A helical minibinder for the G domain of HflX

The target was the G domain of HflX, a ribosome-associated GTPase, from Magnetococcus marinus. The site combined a helical stretch, rich in small and hydrophobic side chains, with neighboring loops and strands that added several acidic residues.

Target sequence: FTVALVGYTNAGKSTLFNLLTRAGVLAEDKLFATLDPTMRAVDLPDGGRILLSDTVGFIRQLPHQLVAAFKATLEEVMSADMLLHVVDLSDPEWERYVESVNGVLQELEVQHTRTLTVYNKIDRLESRGILERELARGDTIGVSAQTGEGVEPLLSELRRAVGRAM

Starting sequence of the 66-residue binder: SEERYRRLNDRVLELQRMFKSGEITLEEFERELDKLEEKYRDSPDVQEFLKNIRNAAKFFDEARNQ

In the starting design, binder helix 1 ran along the target from P63 to E76. Binder helix 3 covered target L66, A69 and F70 and continued toward the strands. Each variant was made from the best design so far, called the parent, and compared with it. All structures and effects on binding here are a prediction model's estimates, not measurements.

1. The mutations A56G and A63K, both in helix 3, were together favored by the calculation. Binder A56 had rested against target T73, whereas glycine only grazed T73, E76 and V77, and binder I53 also lost contact with T73. At position 63, an alanine that hardly reached target S79 became a lysine that lay against it and formed a salt bridge with target D81. A positive charge plausibly suited that acidic spot, and glycine may have eased a tight fit, but neither mutation was made alone. Both were carried forward.

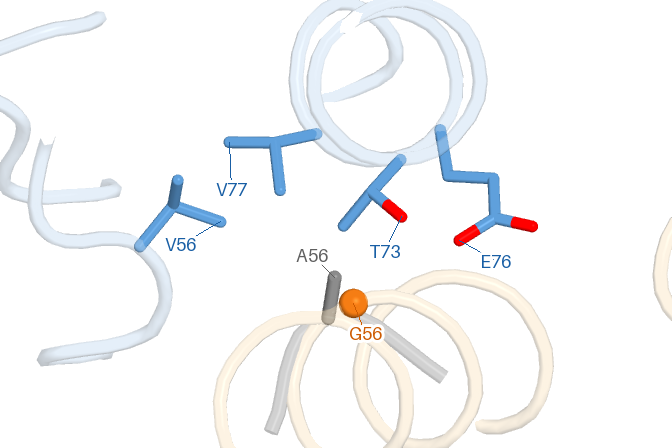
A56G beside target V56, T73, E76 and V77, with the old side chain in gray, the new one in orange and target residues in blue. In every panel, a dashed line is a polar contact in that particular model; only those that persist from model to model count as bonds in the text.

2. Combining A57Y with F60H was strongly disfavored. Binder A57 had made a backbone hydrogen bond to target E76, and the tyrosine instead pressed against T73 and E76. Histidine at 60 kept the phenylalanine's contact with E76 and added a hydrogen bond to it. Over in helix 1, binder K20 lost its hydrogen bond to target A72 and its packing with E76. A large ring at 57 may have crowded this region, though the two mutations could not be judged separately. The parent was retained.

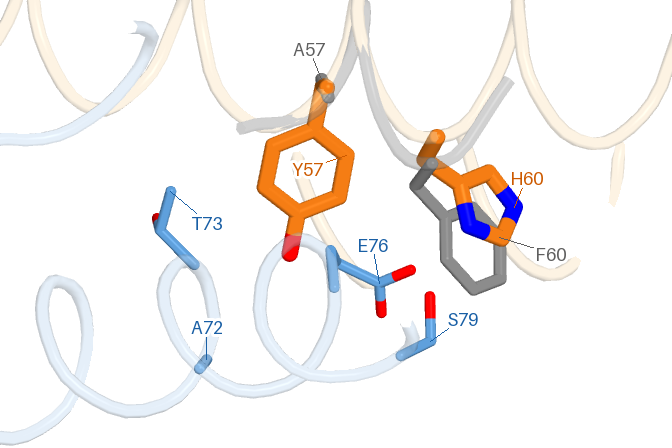
A57Y and F60H with target A72, T73, E76 and S79.

3. The calculation slightly favored E62Y, near the end of helix 3. The glutamate had touched target M39, while the tyrosine settled against target L51 on a strand. Both of those neighbors are hydrophobic, so an aromatic ring probably suited them better than a carboxylate, which prefers to stay in water. This variant became the parent.

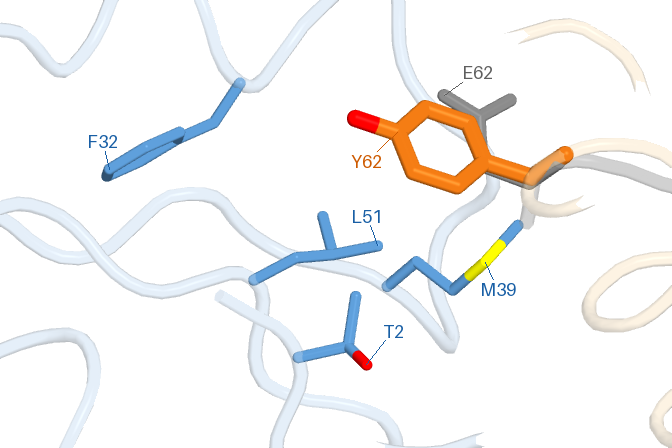
E62Y among target T2, F32, M39 and L51.

4. F49T was disfavored by a wide margin and was dropped. From helix 3, the phenylalanine had reached into the hydrophobic patch of target L66, A69 and F70. Threonine, much shorter and partly polar, only brushed target I59, L62 and L66. Binder N52 and N55 picked up contacts nearby, but helix 1 lost some, including the hydrogen bond from Q16 to the backbone of target A69. The likely cost was leaving a nonpolar surface poorly covered.

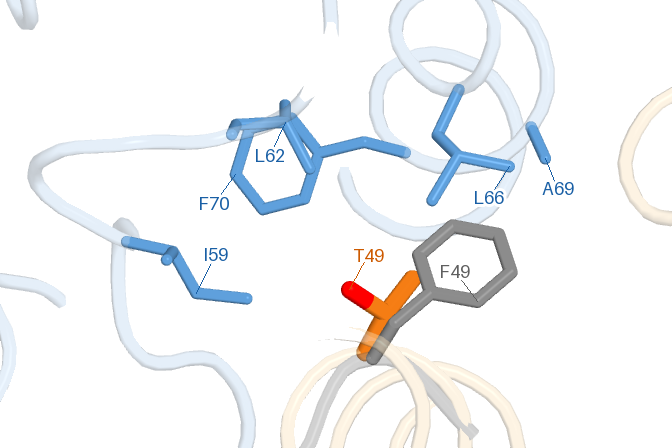
F49T facing target I59, L62, L66, A69 and F70.

5. K63N was neither favored nor disfavored, so the lysine stayed. In the parent it hydrogen-bonded to target T2, lay against T2 and S79, and paired with D81. Asparagine made only glancing contact with target T2, L51 and S79. New hydrogen bonds elsewhere, from binder E48 to target T9 and from binder N55 to the backbone of target T55, may have compensated. In either case, the salt bridge appeared dispensable.

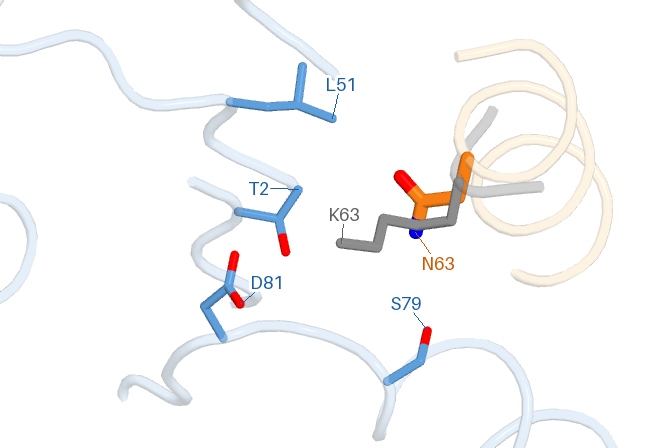
K63N near target T2, L51, S79 and D81.

6. In helix 1, K20H was slightly favored by the calculation and joined the parent. The lysine had formed a salt bridge with target E76 and a hydrogen bond to the backbone of target A72. Histidine gave up both, but remained against E76 and hydrogen-bonded to it. A compact ring has less flexibility to lose than a long lysine, which might account for the small gain, although the contacts alone did not explain it.

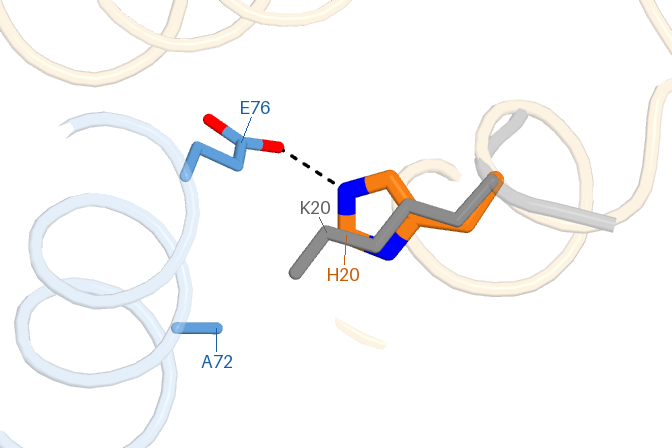
K20H alongside target A72 and E76.

7. Q16Y, one helical turn away, was heavily disfavored. The glutamine had hydrogen-bonded to target T73 and to the backbone of target A69. Tyrosine leaned on A72 and T73 without making either bond, and binder N9 lost its hydrogen bond to the backbone of target Q65. A slim amide that can both donate and accept hydrogen bonds apparently fitted this part of the target helix better than a bulky ring. Q16 was kept.

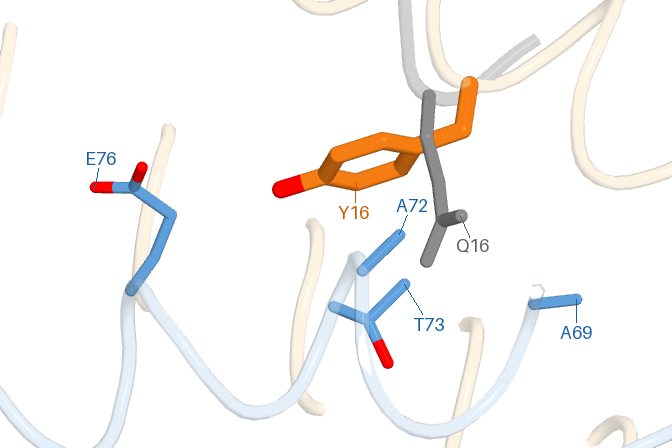
Q16Y with target A69, A72, T73 and E76.

8. The calculation was indifferent to N9G, and the parent stood. This helix 1 asparagine had touched target Q65 and L66 and hydrogen-bonded to the backbones of Q65 and A69. Glycine scarcely reached any of them, and binder E2, Y5 and N52 lost contacts as well. The contacts did not explain why so much could go at no evident cost, a reminder that a modelled hydrogen bond need not add to predicted affinity.

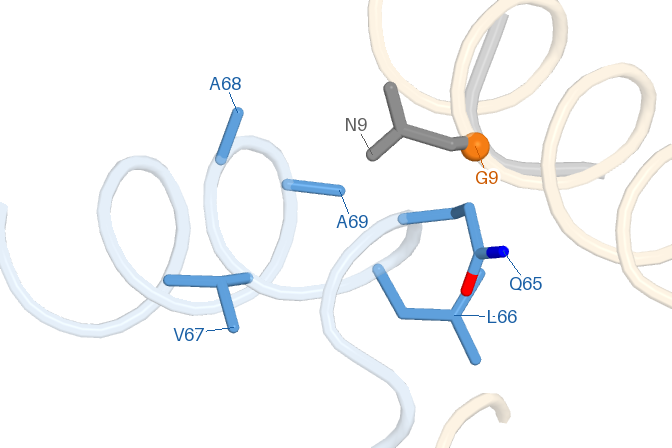
N9G opposite the target stretch from Q65 to A69.

9. K63L was slightly disfavored and was not adopted. Leucine preserved the contact with target S79 but could make neither the hydrogen bond to T2 nor the salt bridge with D81, and binder F59 also lost touch with target T2. Since asparagine had given up the same bonds without penalty, the trouble may have been placing a nonpolar side chain among polar neighbors.

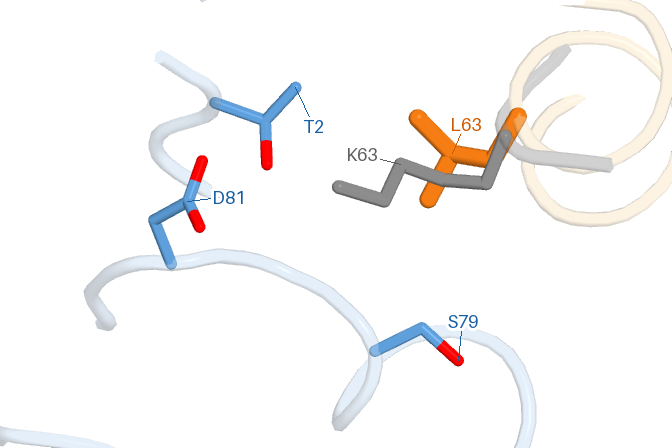
K63L next to target T2, S79 and D81.

10. F60L came out about level with the parent, which was retained. Leucine sat against target E76, as the phenylalanine had, suggesting that this helix 3 position did not require a ring. Binder Y62 lost contact with target L35, and binder K63 lost its hydrogen bond to target T2 and its packing with S79, all with little net effect.

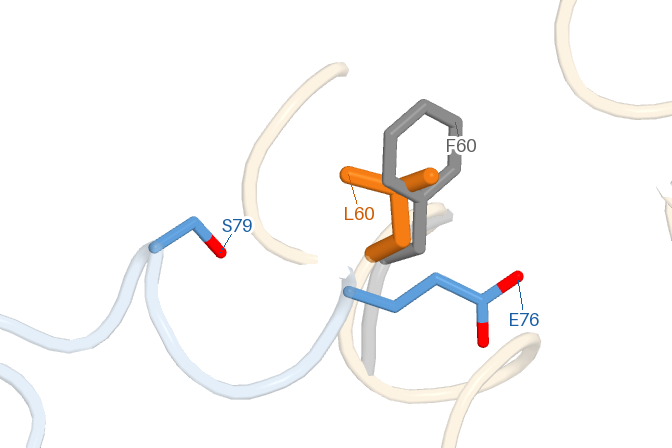
F60L beside target E76 and S79.

11. F60Y made no appreciable difference to the calculation. Tyrosine also rested on target E76, with no new hydrogen bond from its hydroxyl, while binder K63 again lost its bond to target T2. Position 60 thus seemed to accept several sizable side chains that could cover E76. Phenylalanine stayed in place.

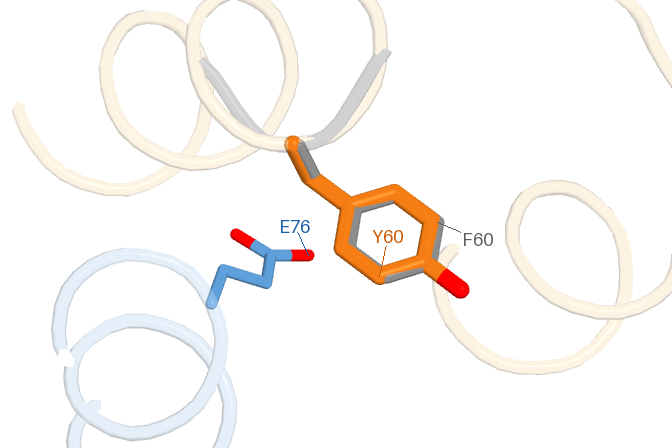
F60Y and target E76.

12. With E48M, the calculation showed no preference, and the parent was unchanged. Glutamate and methionine both reached from helix 3 to I59 in a target loop. Elsewhere, binder K63 gained a hydrogen bond to the backbone of target S79, while binder N9 and Y62 lost contacts. The carbon portion of glutamate may already have supplied what I59 needed, leaving little for a more hydrophobic residue to add.

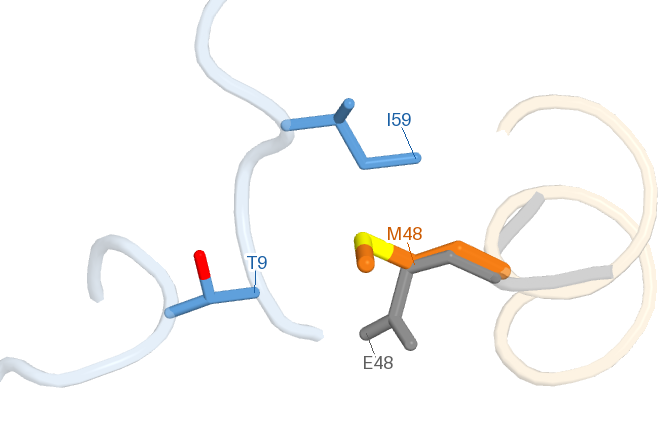
E48M with target T9 and I59.

13. D45I, early in helix 3, was favored by the calculation. The aspartate had only skimmed target P63, whereas isoleucine nestled against both I59 and P63. Replacing a charge with a branched hydrocarbon probably let the binder bury these nonpolar loop residues, outweighing a lost contact between binder N52 and target F70. The mutation was carried forward.

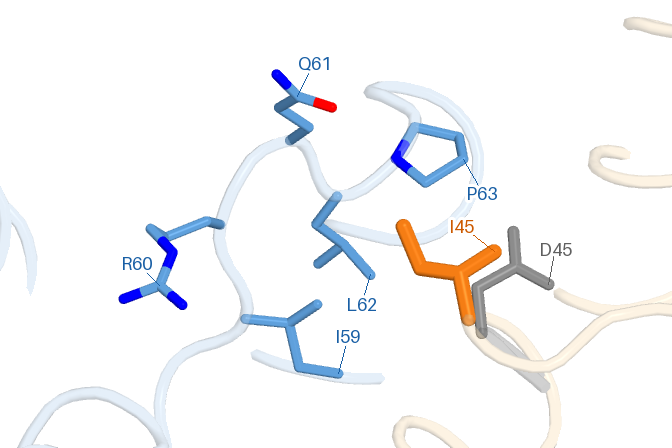
D45I by the target loop from I59 to P63.

14. The pair N52F and I53M was strongly disfavored. Binder N52 had hydrogen-bonded to the backbone of target G57, and phenylalanine traded that bond for contact with target T55, F70, T73 and L74. Methionine at 53 kept the isoleucine's contact with target A69 and extended to F70 and T73. The binder shifted on the target, and N9, V12 and L13 in helix 1 all lost interactions. The added bulk may have levered it out of position, though neither mutation could be blamed alone. Both were discarded.

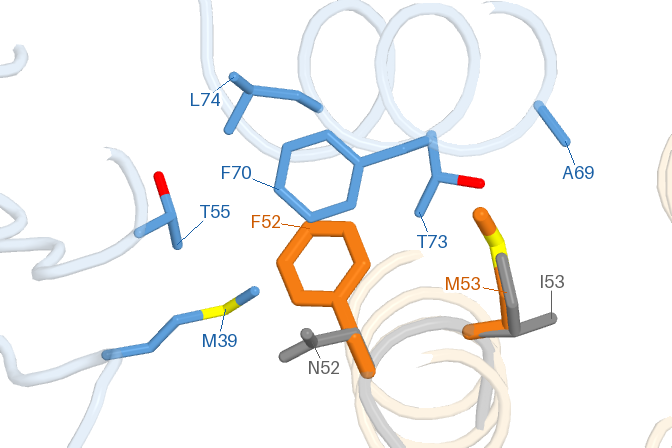
N52F and I53M, with the old binder laid onto the new pose, near target M39, T55, A69, F70, T73 and L74.

15. The calculation sharply disfavored V12Y, so the parent remained. Like the valine, tyrosine touched target A69, and it added a hydrogen bond to target T73. Binder Q16 also gained bonds, but neighboring L13 came away from target A68 and A69, and binder N9 lost its bond to the backbone of target Q65. Alanines allow helices to approach closely, and the larger ring probably disturbed that fit.

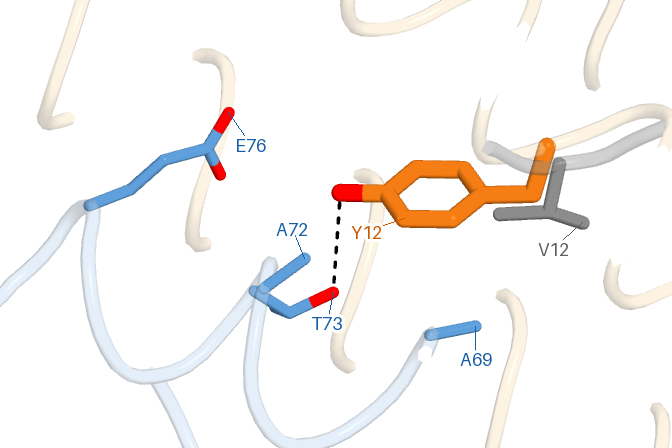
V12Y facing target A69, A72, T73 and E76.

16. K63L, now made in the parent carrying I45, was strongly disfavored and was set aside. The lysine had hydrogen-bonded to target T2 and lain against S79, while leucine hardly met S79. Changes reached the far end of helix 3, where binder I45 and E48 left target I59 for F58, and I45 also lost P63. That rearrangement may explain why a mutation that had cost little in variant 9 cost so much in this background.

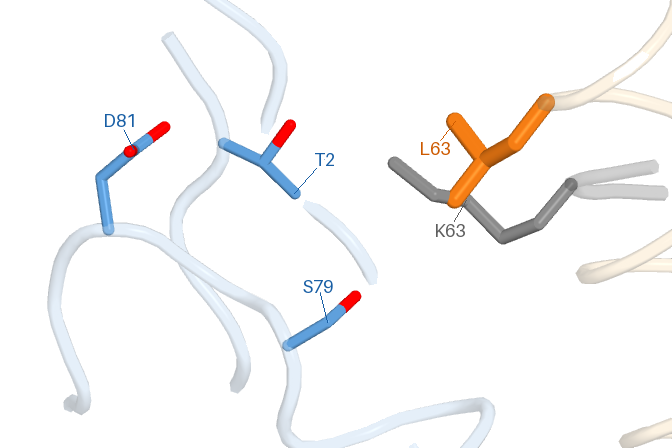
K63L in the I45 parent, with target T2, S79 and D81.

The best design overall was variant 13, which carried K20H, D45I, A56G, E62Y and A63K. The calculation strongly favored it over the start, and its interface was predicted with confidence.

Final sequence: SEERYRRLNDRVLELQRMFHSGEITLEEFERELDKLEEKYRDSPIVQEFLKNIRNGAKFFDYKRNQ

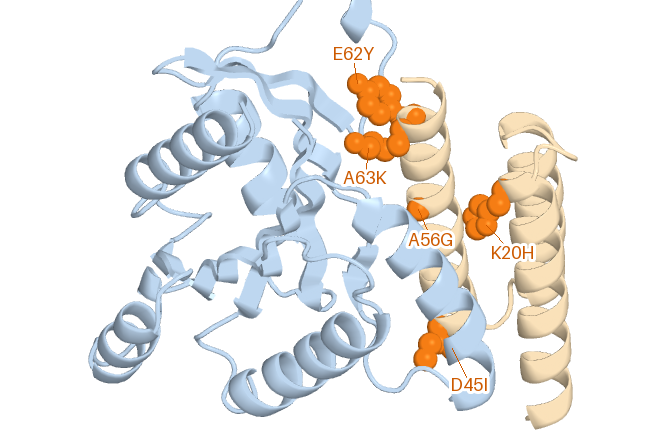
The whole final complex, with the target in pale blue, the binder in pale orange and side chains that differ from the start as orange spheres.

Against this target, the predictions favored hydrophobic coverage along binder helix 3: a large ring at 49 for target L62, L66, A69 and F70, isoleucine at 45 for target I59 and P63, and, more modestly, tyrosine at 62 for target L35, M39 and L51. Binder F59 also sat broadly on the target, and binder K58 paired with target D36, but neither was varied.

Among polar contacts, they favored glutamine at binder position 16 for target A69 and T73, and slightly preferred histidine at 20 for target E76. Position 63 did best with a polar residue, either lysine or asparagine. Binder G56 was favored, and N52, I53 and A57 were retained, only on the evidence of paired mutations. Positions 9, 48 and 60 tolerated the replacements tried.

The changes to avoid, according to the predictions, were a small polar residue at 49, leucine at 63, and extra bulk facing the target helix around A69 and T73. Tyrosine at binder position 12 or 16, and the pairs that placed rings at 52 or 57, all made new contacts there and were still strongly disfavored.